Design review of a minibinder against chicken extracellular fatty acid-binding protein

The target was extracellular fatty acid-binding protein from Gallus gallus: AATVPDRSEVAGKWYIVALASNTDFFLREKGKMKMVMARISFLGEDELEVSYAAPSPKGCRKWETTFKKTSDDGELYYSEEAEKTVEVLDTDYKSYAVIFATRVKDGRTLHMMRLYSRSREVSPTAMAIFRKLARERNYTDEMVAVLPSQEECSVDEV

The starting design was an 81-residue minibinder: MEKEIEKAMNEAFDEGKATAELPGKGRLDLVMGYPVLEAKLYDLDGNLIDEVYIDVPPFGEFMRDELTKKVIEFVEKALAR

Backbone model:
């Protein structure tokens, strides 16, 4: 697992530039998906908020999820209301992070890998790390989507 | 009727579309996609009562419960008038 980074190193703006998932929904819809902007803010000692923004038919769709740190020795975070766990699998603290997200509800487990990048243009090295970690977790190449860049959702003509 | 809608939402995520039979009320047709979920509610005679287009965010499958709640609210509102 990745080391525990300083708060200042993970806070702020990120782009989600690639995904890996095995769900029927993802495999059917991945070709329509675009890059997602995310902002990480700390709300207290063990609590953070991730705000997301992505294009939608009605302009820019935004939503938020609050997480609490669940372990002293790991990079595990949990959202009680969404029953979601996120784990930092790898990061260089400055340019990329590989995140594993899991949701367990009613005996069902959903999981997804996400590649976060500080830049809209992801390095080939970060992408290679992402693909290697995805293969280790049994995601096939068809289960990976590289998300096209798009305008940041700060522009709203309506 | 919430159970029927929940089951149909699960099927719609898996298959792209689903129908919920709502006993004594009608039928709900769902077309699940990104970035839009389409819900159409019909009465027992097959007449369209109302329809709604709900935004599906990226990672929408991880927000299934929130989307299901919106569909339930749509149906409840449409049947109450």

The site was a pocket lined by the target's strand residues, including V36, Y52, W63, L110 and M112. Beside it lay a target helix carrying F25, R28 and E29, and around it the basic side chains of target R61, K84, R103, K105 and R108. All structures and binding effects described here were computed, and none was measured. Each mutant was made from the best design so far, called the reference, and compared with it. Changes always name binder residues.

The first mutant, A18->Q/F62->A, was predicted to impair binding. F62, on the binder's second helix, had nestled among target K84, A101 to R103 and L110 to M112, whereas alanine made only a backbone hydrogen bond to K84. Binder position 18 made no lasting contact in either form, so the missing ring was the likelier cause.

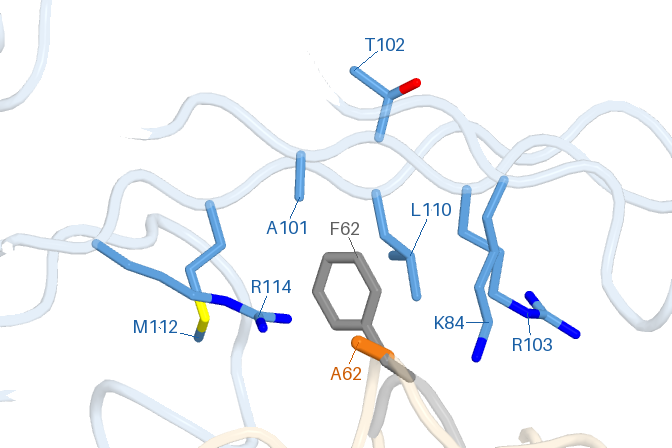
F62->A, with the old side chain in gray, the new one in orange, and target residues including K84, L110 and M112 in blue. Only one of the repeated predictions is pictured each time, with dashes for its possible hydrogen bonds; only those that persist from model to model count as bonds in the text.

With V36->A/R64->Q, modelled binding appeared slightly enhanced, and this mutant became the reference. R64, on the second helix, had held a positive charge near target R108, while glutamine only grazed target R103 and K105. Alanine at binder strand position 36 gave up a contact with target P57. Relief of repulsion was a plausible source of the gain, although the changes were not tested apart.

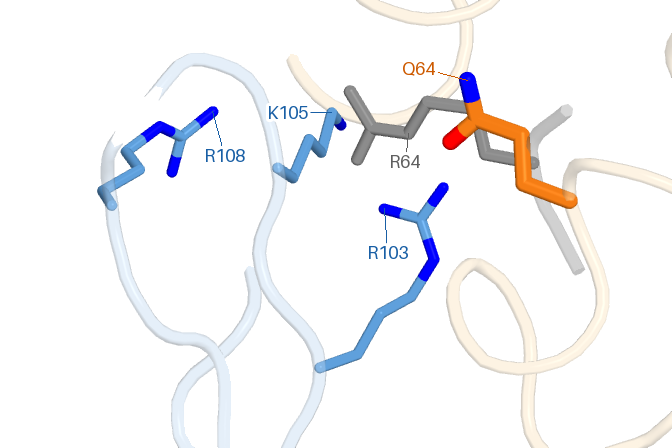
R64->Q beside target R103, K105 and R108.

The predicted affinity of E15->T/D55->A/E66->Q rose above the reference, and all three changes were carried forward. On the binder's fourth strand, D55 had formed a salt bridge with target R61; alanine instead lay against target S56, R61 and W63. Q66, on the second helix, gained a hydrogen bond to the backbone of target E64, while binder position 15 still only brushed target R28. A small nonpolar group may have suited the surface by W63 better than a carboxylate, which is costly to shield from water.

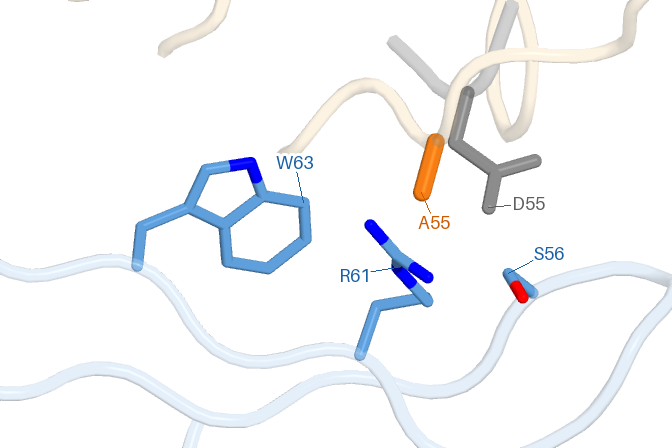
D55->A with target S56, R61 and W63.

The computed effect of A55->S/F59->L was neutral, and the reference stood. Binder F59 had reached from a loop to target I16, V36, Y52, M112 and R114; leucine retained Y52 and R114. Serine at binder position 55 kept only target W63. The thinner contacts did not explain why the prediction held level.

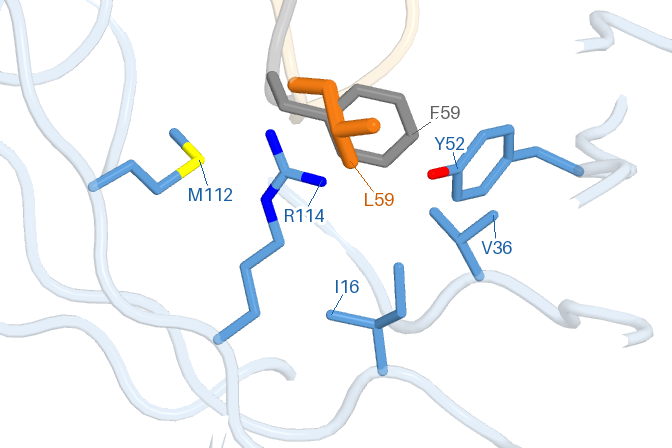
F59->L among target I16, V36, Y52, M112 and R114.

For N10->K/M63->Y, the predicted verdict was detrimental. N10, on the binder's first helix, had rested on target K105 with a backbone hydrogen bond, whereas lysine brought a like charge against target R108. On the second helix, Y63 preserved methionine's contact with target W63 and added hydrogen bonds to it and target T65. Either repulsion or the bulkier ring may have outweighed those bonds.

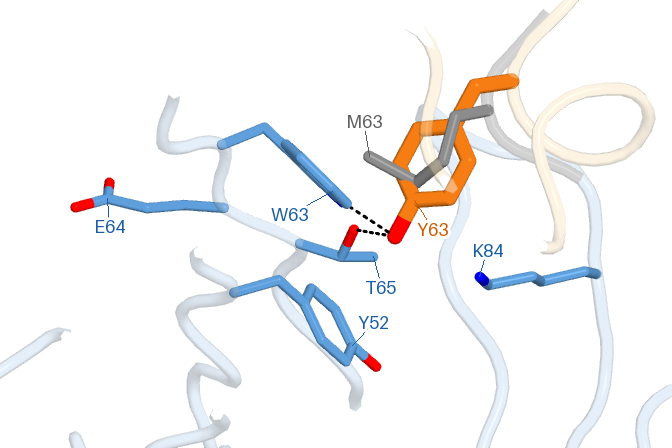
M63->Y near target Y52, W63 and T65.

Modelling T15->E/G60->A/Q66->E appeared to leave binding unaffected, and it was not kept. Binder E66 exchanged the bond to target E64 for a salt bridge with target K84, but also approached the target's acidic E81. Binder A60 settled against target F25, and E15 remained peripheral. Since two earlier changes were undone without evident cost, D55->A probably supplied most of that earlier gain, unless A60 masked a loss.

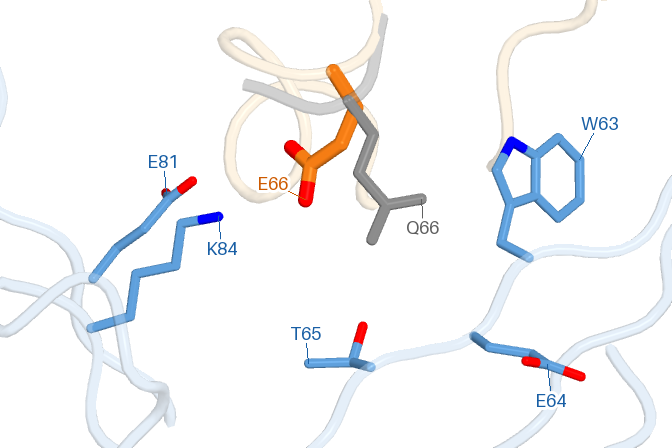
Q66->E with target E64, E81 and K84.

In the presence of G16->K alone, predicted binding was slightly enhanced, making this the new reference. The binder's loop glycine had scarcely reached target R28. Lysine lay along that residue and formed a salt bridge with target E29. The like charge on R28 may have limited the benefit.

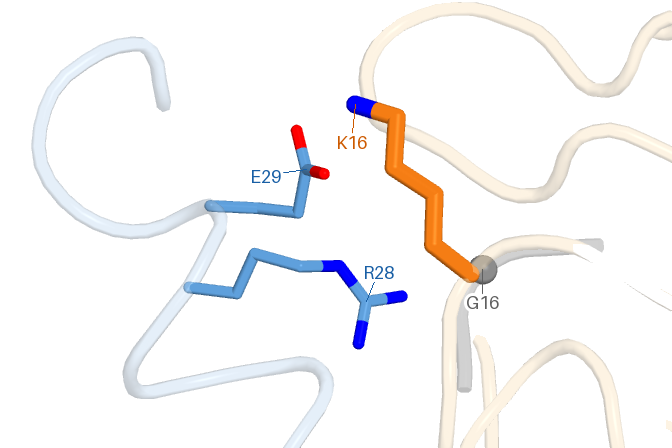
G16->K beside target R28 and E29.

The expected affinity of N10->W/P57->F sank below the reference. Binder P57 had touched target W63, and phenylanaline extended from this loop to target V36, Y52 to A54 and R61 to W63. Binder W10 leaned on target R108 and L110, losing asparagine's hydrogen bonds to target K105 and D106. Those lost bonds, or a loop no longer stiffened by proline, could have cost more than the wider contact returned.

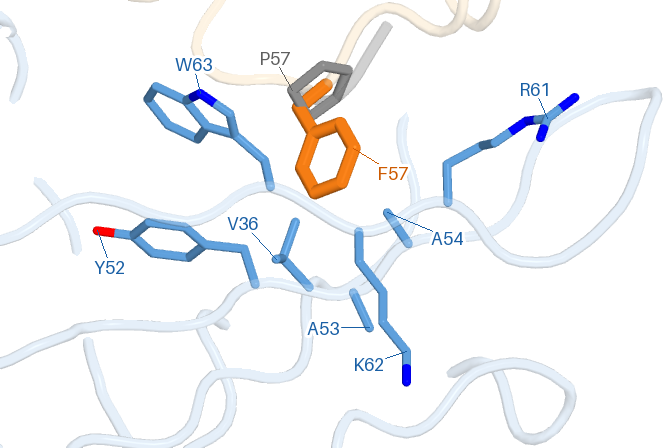
P57->F among target V36, Y52, R61 and W63.

The modelled effect of E61->R/F62->W/Q66->V was a reduction in binding. Binder E61 had hydrogen-bonded to target T23 and paired with target K105; arginine lost both interactions and sat near the positive target R108. Binder W62 no longer contacted target L110 or H111, and V66 lost the bond to target E64. Charge reversal in such basic surroundings was a reasonable suspect, but the larger ring may also have fitted poorly.

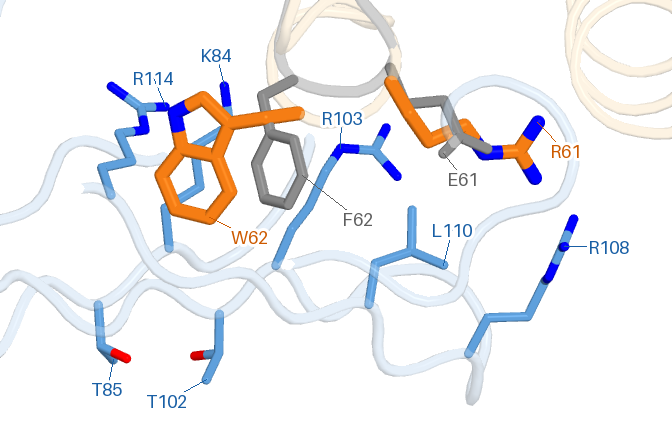
F62->W and E61->R with target K84, R103, R108 and L110.

A12->D/F13->I/G33->N was predicted to be strongly detrimental. On the first helix, I13 preserved phenylalanine's contacts with target F25 and R28, and D12 found no stable partner. The binder's loop residue N33 only skimmed target K32. These contacts did not account for so large a drop. A disturbed binder fold was possible, since aspartate and isoleucine both favor helices less than alanine does.

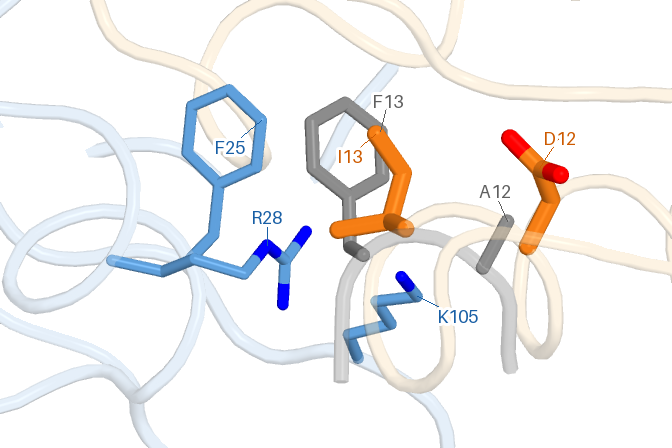
F13->I and A12->D near target F25, R28 and K105.

When D14->Y/Y34->V was modelled, binding appeared unchanged, and the reference was retained. On the first helix, Y14 lost aspartate's salt bridges to target K105 and R108, but replaced a like-charge approach to target D24 with packing. Binder V34 kept the loop's contacts with target E29 and M33, lost K32 and K34, and added F25. The gains and losses may have cancelled.

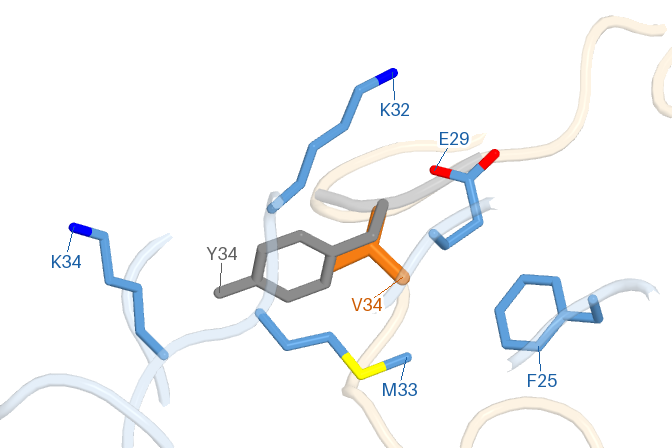
Y34->V with target F25, E29, K32, M33 and K34.

With G33->I/K70->Q, computed binding appeared unaffected, so neither change was kept. Binder G33 had lightly touched target F25 and E29, and K70, on the second helix, had been near target R61. Neither replacement made a persistent contact, and removing this pair of like charges brought no evident benefit.

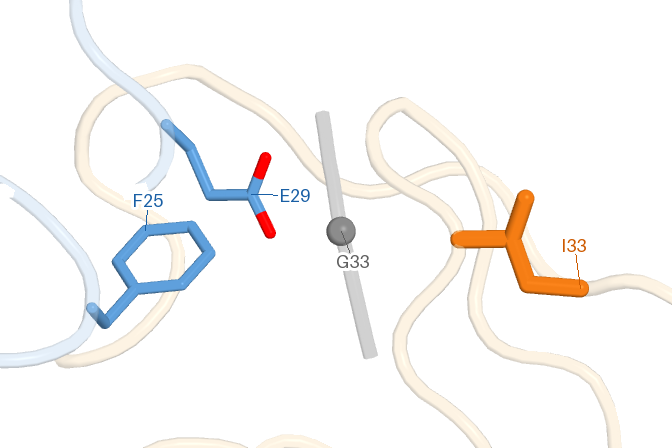
G33->I with target F25 and E29.

The predicted affinity of T15->Y/G33->V stayed level with the reference, which remained in place. Tyrosine, like threonine, merely brushed target R28 from the first helix, and valine did not engage the target. Both positions seemed to lie at the margin of the interface.

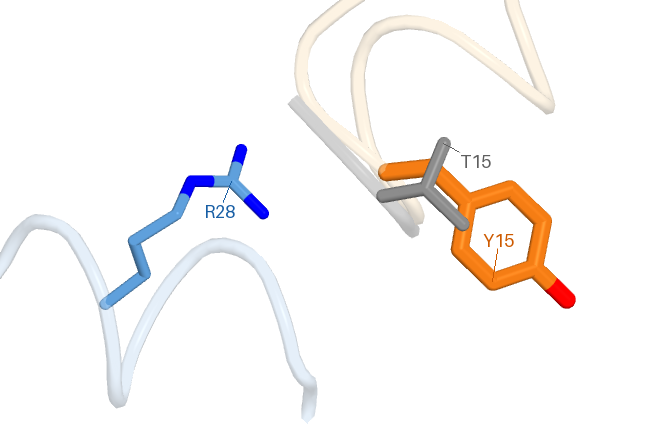
T15->Y beside target R28.

Judged against the reference, K16->G/G60->A/Q66->P reduced predicted binding. Glycine removed the salt bridge to target E29, and proline lost the hydrogen bond to target E64. Binder A60 again met target F25, as it had in a neutral mutant. Losing the lysine probably cost a little, and proline may also have strained the second helix.

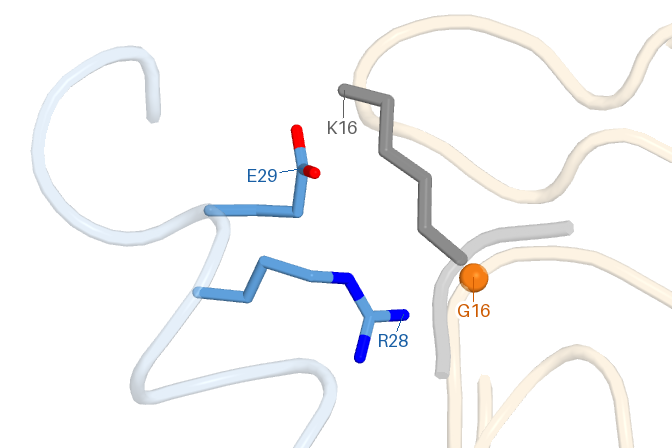
K16->G with target R28 and E29.

L67->Y was computed to be inconsequential and was not adopted. Both side chains made only glancing contact with target W63 from the second helix, so the added ring apparently had little to engage.

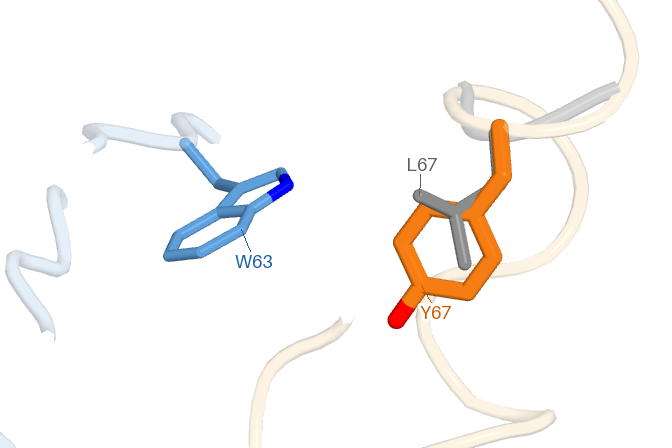
L67->Y near target W63.

The best design was therefore the reference established by G16->K, carrying E15->T/G16->K/V36->A/D55->A/R64->Q/E66->Q. It was predicted to bind far better than the starting design, and its interface was modelled with confidence.

Its sequence was: MEKEIEKAMNEAFDTKKATAELPGKGRLDLVMGYPALEAKLYDLDGNLIDEVYIAVPPFGEFMQDQLTKKVIEFVEKALAR

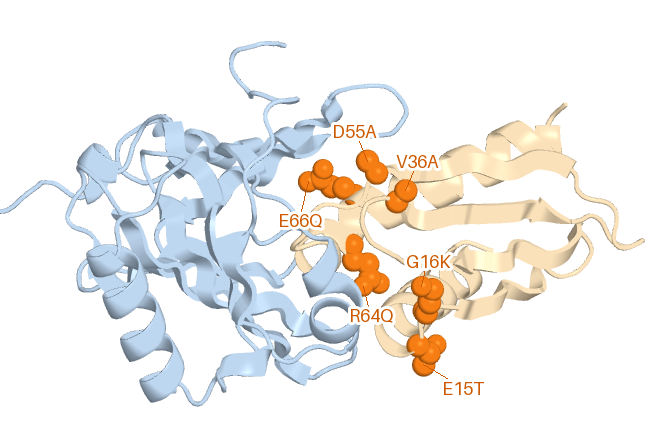
The final complex, with the target in pale blue, the binder in pale orange, and side chains that differ from the start as orange spheres.

The predictions favored a nonpolar center built from binder P57, P58, F59, F62 and M63. Phenylalanine was the safest choice at position 62, facing target L110 and M112, since mutants with alanine or tryptophan there fared worse, though each carried other changes. Position 59 tolerated leucine. Binder F13 and Y34 covered the target's helix around F25 and E29, with valine tolerated at 34.

Around that center, the favored binder had a small uncharged residue at 55 by target W63, glutamine instead of arginine at 64, glutamate at 61 by target T23 and K105, and asparagine at 10. Lysine at 16, reaching target E29, gave the only gain isolated to one change, and it was slight. Changes at binder positions 15, 67 and 70 appeared to matter little.

On the evidence of combined changes, the predictions argued against positive charges near target R108, large aromatic residues at binder positions 10 and 57, proline within the second helix, and especially A12->D/F13->I/G33->N. Added contact alone was a poor guide to predicted binding.